Researcher: The target is a STY0301 family protein from Caulobacter, possibly just one domain of it.

Target sequence: MRRYLLSMIAVGTMMTATAAHAVQMSCPASQKSKALNAASLFDGPPEGMVELRPEEGKEKNGLLRTYWMLGDIHKAGRVPHLVCGYEDGGQVVMKLGKTVRACIRFVRTDKKGASSVFSVRCE

Starting nanobody, numbered sequentially rather than by an antibody scheme: EVQLVESGGGLVQPGGSLRLSCAASGGTLSSSIVGWFRQAPGKEREFVAAILVSSGSTAYADSVKGRFTISADNSKNTAYLQMNSLKPEDTAVYYCAKYKFGGEYDWGQGTLVTVSS

Co-folded model of the target and the binder:
Amino acid sequence: MRRYLLSMIAVGTMMTATAAHAVQMSCPASQKSKALNAASLFDGPPEGMVELRPEEGKEKNGLLRTYWMLGDIHKAGRVPHLVCGYEDGGQVVMKLGKTVRACIRFVRTDKKGASSVFSVRCE
Amino acid sequence: EVQLVESGGGLVQPGGSLRLSCAASGGTLSSSIVGWFRQAPGKEREFVAAILVSSGSTAYADSVKGRFTISADNSKNTAYLQMNSLKPEDTAVYYCAKYKFGGEYDWGQGTLVTVSS
């Protein structure tokens, strides 16, 4: 009789892509039925506490794009880490490989002015 | 949010040891970034140590490497700081913190550590 194996798999999908502009890594849209609502990027492991402020991009129709350029981190021989946050306070941490050049963080602002992250795509 | 309560501070002689605890309630420390910071009189709060609880990976300030050890026990929802070979320069209020996005943290109230002969 075969037993079911319970595994705590990070919800993040490991994606390998060689095409230009292809998404190589993204925050999972949900974790344990909780929606993505936050994201941060760290220079090195998150426990090192070197969080990067994202640069602001274009805003249109309540959608703000912010981003991080990762080239300087890679040149220094360090590994950028993406941290995804969920409605219950849960977090997913993902290492970003050397081929990942940037992450774009998509922020939605509702009519009351409240903001949340709904997508992060690293390419 | 998450409430953090530090304990274990006190008066200790140079060369001595203390173990600090950070008990969390109202949320879990699992899959969190948890850190210890300290603030000496007249100085800014400074980083001491942090742990990514999901992997057990740790980082330390240079001034405490080899003397302090951060750990976590998920079954007790508690993080620890073992402090060995204490020096007078380690005298400070020690704060536990849980990382929140955008450079924000949930902070404990702090526990005083005094290292004096």

Where is the site?

Modeller: It spans the target's strand residues A38 to S40, F42, V83 to G85, Q91 and V93, helical P46 to G48, and loop residues M49 and E51. The structures are computed, and every verdict on binding is a prediction from a modelled interface, not a measurement.

Researcher: What does I33F+A59Q+K98T do to the nanobody?

Modeller: It makes a far poorer predicted binder. Originally I33 in CDR1 rests on target P46 and M49, A59 in CDR2 meets target E47, and K98 in CDR3 is peripheral. The mutant has no reliable placement, so blame cannot be assigned.

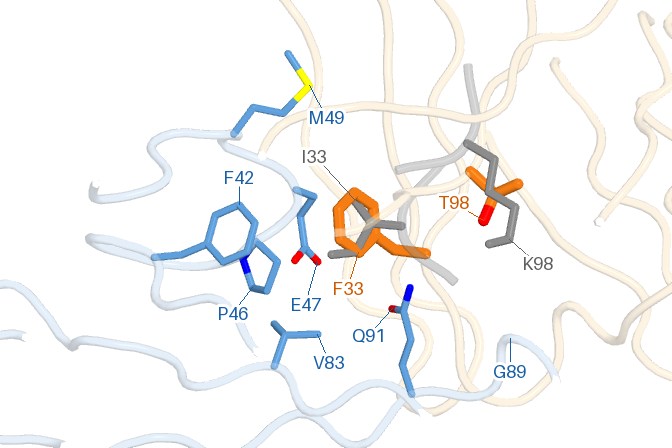
I33F and K98T near target P46, M49 and Q91, with old side chains gray, new ones orange and target residues blue. In every panel, a dashed line is a polar contact in that particular model; some don't hold up in repeat predictions, and the text doesn't count them.

Researcher: What about S57G+Y99N?

Modeller: The pair is predicted to destabilize the complex greatly. S57 in CDR2 hydrogen-bonds to target E47, while Y99 in CDR3 bonds to target S40, E51 and Q91 and leans on F42. Losing a hydroxyl and an aromatic ring may explain why no dependable arrangement emerges.

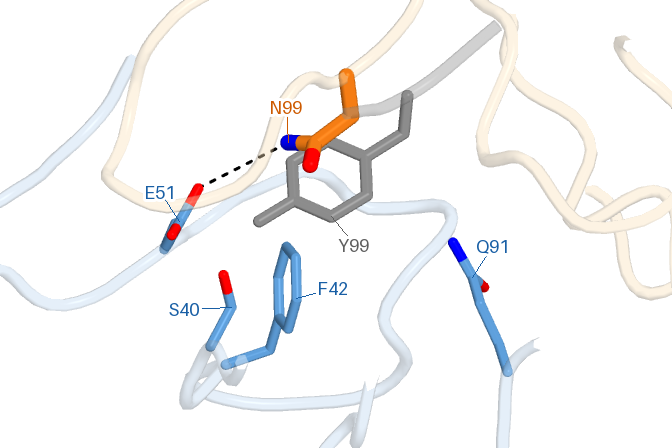
Y99N beside target S40, F42, E51 and Q91.

Researcher: And A50V+Y99R+F101L?

Modeller: By the model, it is much less likely to bind. A50 in CDR2 sits against target E47 and M49, and F101 in CDR3 covers target A38 to S40, V83 to G85 and Q91. The new geometry is uncertain, but removing both rings plausibly sacrifices broad packing.

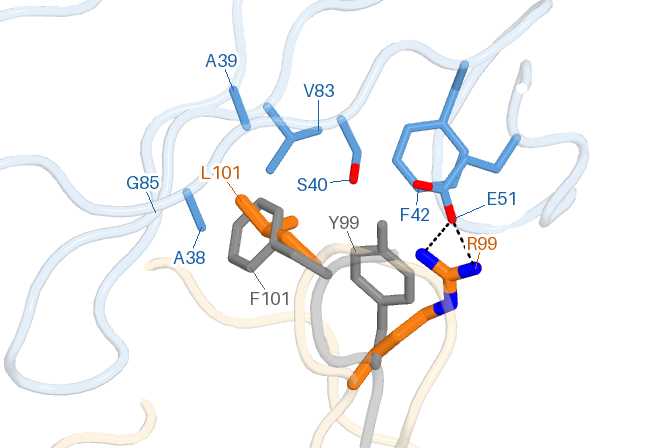
F101L and Y99R near target A38, S40, F42 and E51.

Researcher: How does F101Y+G102S compare?

Modeller: It is predicted to be tolerated, without gain, so the start remains the incumbent. Y101 retains packing only with target A38, while S102 preserves the backbone hydrogen bond to target E51. New bonds from binder K98 and K100 to target G89 and Q91 may compensate.

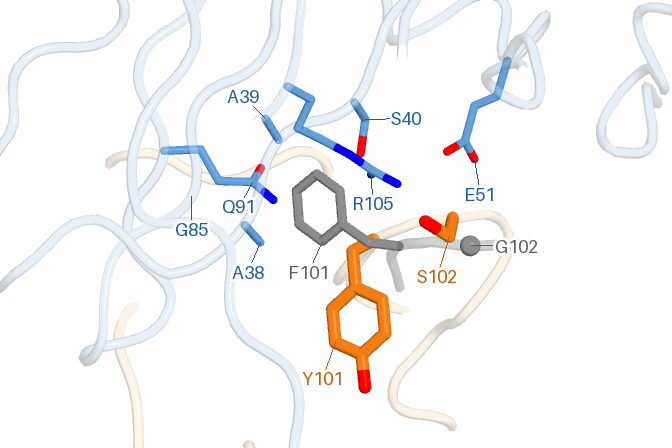
F101Y and G102S with target A38, S40, E51 and Q91.

Researcher: What happens with I51W+T58K+A59K in CDR2?

Modeller: The design is a poorer predicted binder. Positions 51 and 58 only graze target E47, before and after, while K59 keeps its E47 contact and adds target G48. Contacts also appear elsewhere, so they do not explain the decline.

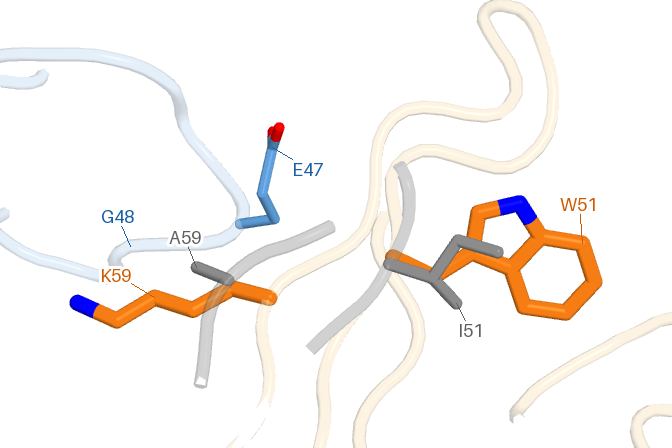
A59K and I51W near target E47 and G48.

Researcher: And S31L+Y105I?

Modeller: These mutations are predicted to be severely damaging, leaving no trustworthy model of the complex. S31 in CDR1 only skims target G90 and Q91, whereas Y105 in CDR3 lies against target M49. Aromatic rings suit methionine, so losing one may matter, but neither mutation is isolated.

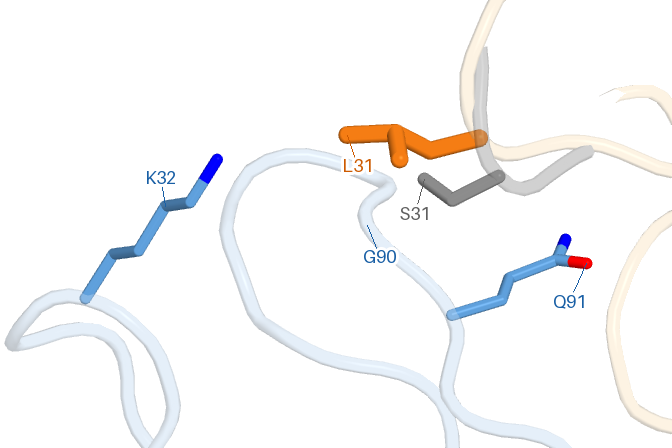
S31L laid onto the earlier design's pose, near target K32, G90 and Q91.

Researcher: What about K98L+G102R?

Modeller: Predicted binding is essentially unchanged, and the incumbent stays. L98 gives up faint contacts with target G89 and Q91. R102 keeps the bond to target E51, presumably because it uses the backbone, which glycine, serine and arginine all supply.

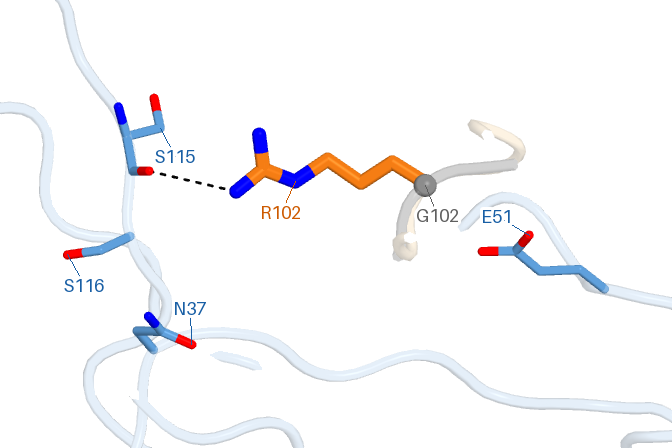
G102R with target N37, E51, S115 and S116.

Researcher: How does Y99H+F101I fare?

Modeller: It is predicted to destabilize the complex. H99 retains target F42 and E51 but loses the bonds to S40 and Q91. I101 reaches only target A38 to S40, and binder S57 releases target E47. The smaller side chains seem unable to span this surface.

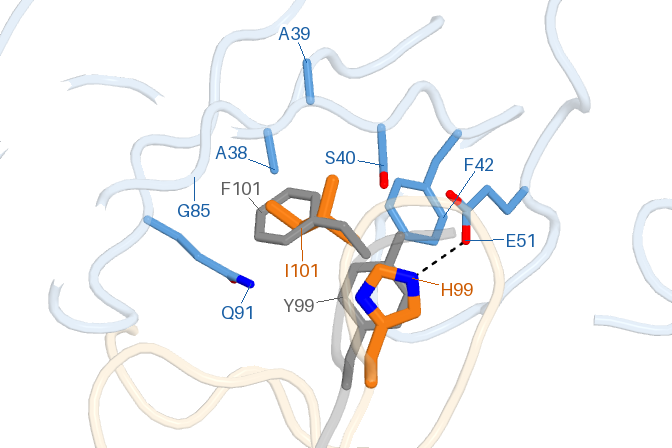
F101I and Y99H near target A38, S40, F42 and E51.

Researcher: And S31H+I33F?

Modeller: This is a much poorer predicted binder, with no settled position on the target. Both designs carrying F33 fare badly, suggesting that a rigid ring fits against target P46 and M49 less well than isoleucine, although other mutations accompany it each time.

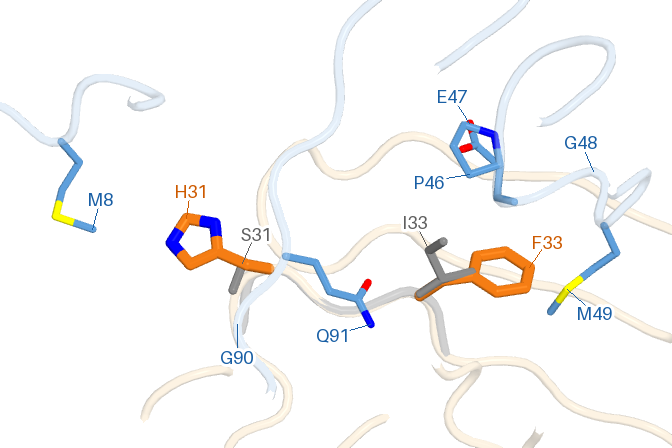
I33F and S31H laid onto the earlier design's pose, near target P46, M49 and Q91.

Researcher: What does S32A+L52T give?

Modeller: A better predicted binder, which becomes the incumbent. Position 32 in CDR1 still just brushes target Q91. In CDR2, T52 trades leucine's contact with target V93 for a hydrogen bond to E47. Binder S31 and I33 gain bonds to target Q91, and I33 reaches V83, so the benefit may be distributed.

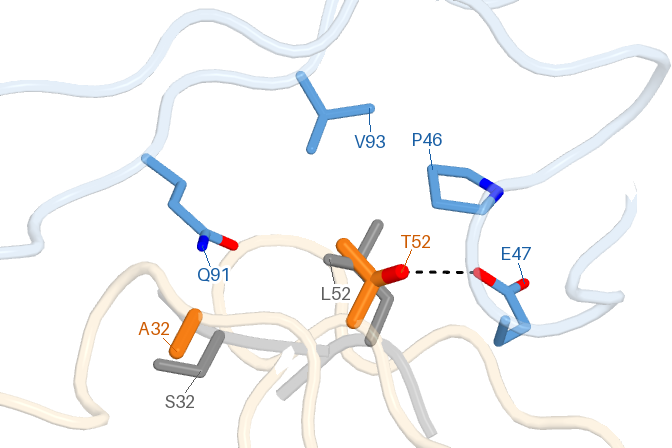
L52T and S32A with target P46, E47, Q91 and V93.

Researcher: What about S30G+T58Y on that background?

Modeller: The pair is predicted to be neutral and is not kept. G30 loses a faint contact with target K32, and Y58, like threonine, hardly meets target E47. Elsewhere, gains at target G89 and M49 may offset losses at V83, Q91 and E47.

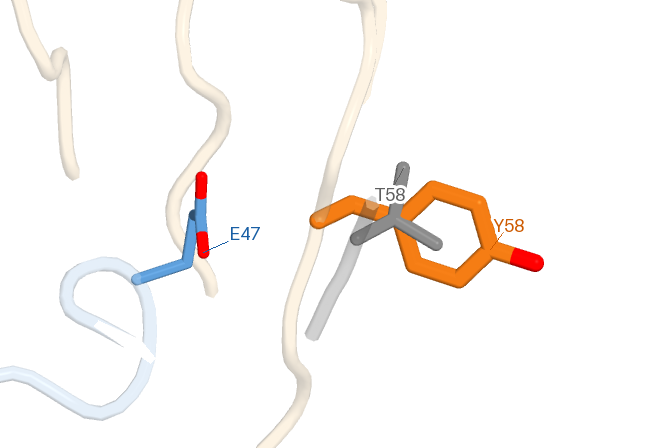
T58Y beside target E47.

Researcher: And T52K+K100R?

Modeller: The model makes binding far less likely. K52 loses threonine's hydrogen bond and only grazes target E47 and V93, while position 100 has no lasting contact either way. CDR1 also loses its hold on target Q91 and V83. A positive charge near a glutamate does not guarantee a salt bridge.

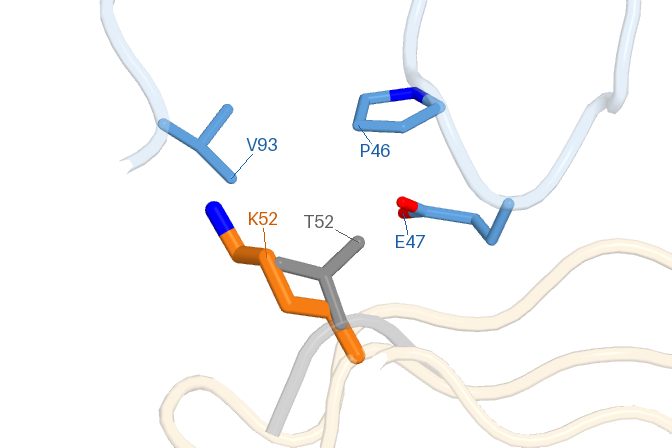
T52K near target P46, E47 and V93.

Researcher: How about Y99F+F101Y?

Modeller: Moving a hydroxyl between these positions is predicted to be highly damaging, and the binder cannot be placed reliably. F99 has no side-chain donor for target S40 or E51, and Y101 adds polarity where phenylalanine fits broadly. Since F101Y appears in a tolerated design, I suspect the lost donor contributes.

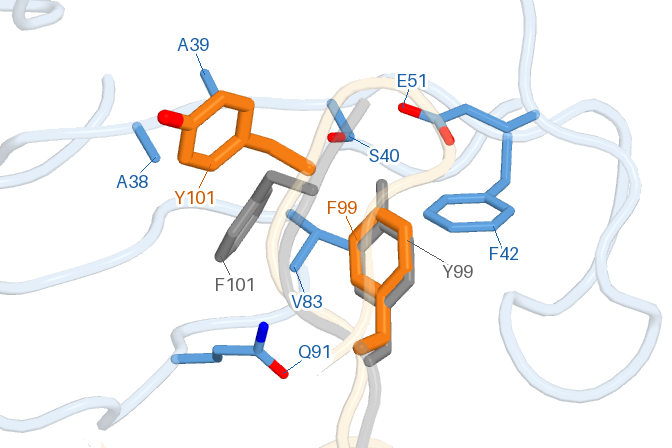
F101Y and Y99F with target A38, S40, F42 and E51.

Researcher: What does S31T+Y99W do?

Modeller: It is predicted to stabilize the complex, and both mutations carry forward. T31 bonds to the backbone of target G89 instead of Q91. W99 keeps packing against target S40, F42 and E51, adds V83, and still hydrogen-bonds to E51. Its larger ring system may outweigh the bonds lost to S40 and Q91, though T31 could share the credit.

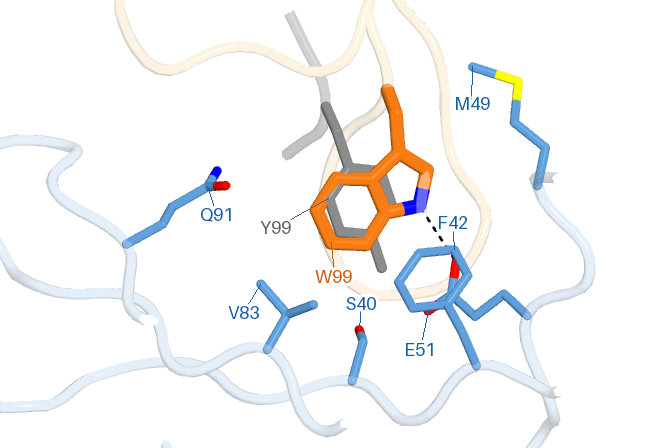
Y99W among target S40, F42, E51 and V83.

Researcher: And S55E+G56S in CDR2?

Modeller: These are predicted to be advantageous and join the incumbent. Neither original residue has a persistent contact, and afterwards only E55 skims target V93. Binder I33 gains contact with target M49 as framework F37 loses it. The contacts offer no clear explanation.

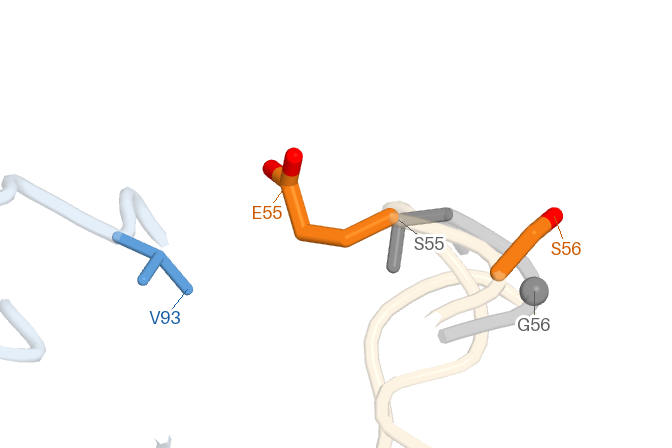
S55E and G56S near target V93.

Researcher: What about A50G+T52L+E104R?

Modeller: The design is more likely to bind, by the model, and becomes the incumbent. G50 gives up alanine's packing against target E47 and M49, the restored L52 rests on E47 instead of hydrogen-bonding, and position 104 in CDR3 stays out of steady contact. Framework F37 and F47 gain contacts with target M49 and G48 respectively, perhaps because glycine makes room.

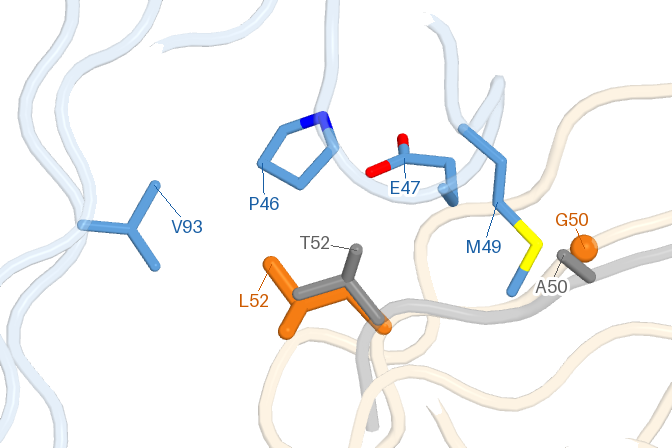
T52L and A50G with target P46, E47 and M49.

Researcher: How does V34T+F101Y compare?

Modeller: It is a far poorer predicted binder. Position 34 in CDR1 remains marginal to target M49, but Y101 loses phenylalanine's broad footprint and merely brushes target S40 and E51. Tyrosine also packs less extensively in the earlier tolerated design, so its cost may depend on context, or T34 may disturb the nanobody's core.

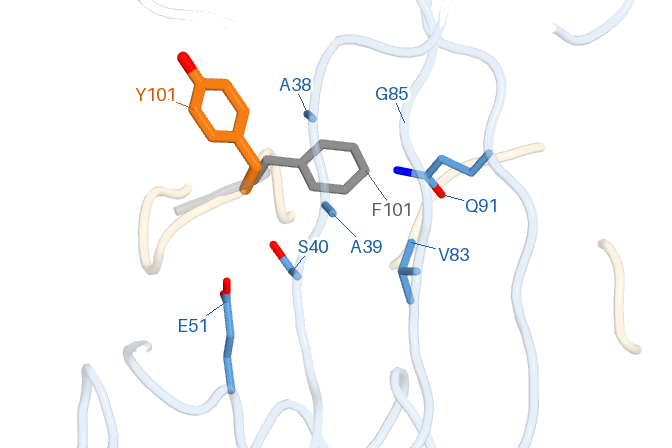
F101Y near target A38, S40, E51 and V83.

Researcher: And I33G+G103W?

Modeller: A large destabilization of the complex is predicted. G33 loses target P46 and nearly all contact with M49. In CDR3, W103 keeps the backbone bond to target E51, spreads over target E51 to P54 and bonds to the backbone of target L52. These additions apparently cannot replace isoleucine, or tryptophan carries its own cost.

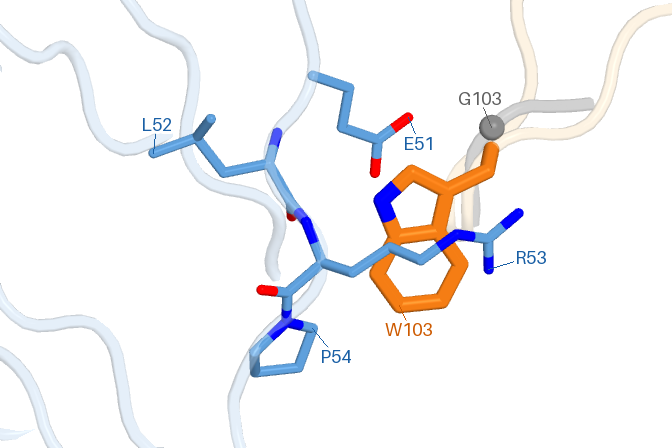
G103W beside target E51, L52, R53 and P54.

Researcher: Which design is best overall?

Modeller: The one carrying S31T+S32A+A50G+S55E+G56S+Y99W+E104R, with position 52 back at leucine. It is a far better predicted binder than the start, and its interface is modelled with confidence.

Final sequence: EVQLVESGGGLVQPGGSLRLSCAASGGTLSTAIVGWFRQAPGKEREFVAGILVSESSTAYADSVKGRFTISADNSKNTAYLQMNSLKPEDTAVYYCAKWKFGGRYDWGQGTLVTVSS

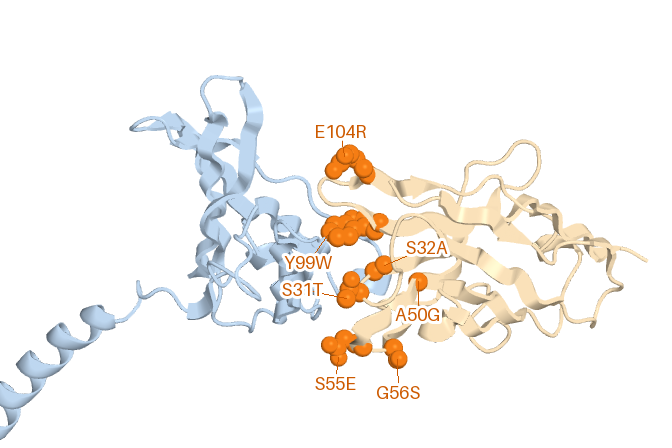
The final complex, with the target pale blue, the binder pale orange and side chains that differ from the start as orange spheres.

Researcher: What does this target want from a binder?

Modeller: The predictions favor two aromatics in CDR3. Position 99 suits a large ring with a hydrogen-bond donor, tryptophan in the best design, covering target S40, F42 and V83 and bonding to E51. Position 101 suits phenylalanine, lying across the target's strands. The backbone at binder 102 and 103 also holds target E51, with some side-chain freedom at 102.

Around target M49, the predictions favor a hydrophobic rim of binder I33, F37, F47 and Y105. Target E47 is met by binder L52, A59 and the hydroxyl of S57, with a small residue nearby at 50.

They disfavor designs that shrink 99 or 101, remove the donor at 99, put phenylalanine or glycine at 33, or introduce lysine at 52 or 59, and tyrosine at 101 looks risky. Because the mutations come in groups, each single-position preference remains an inference.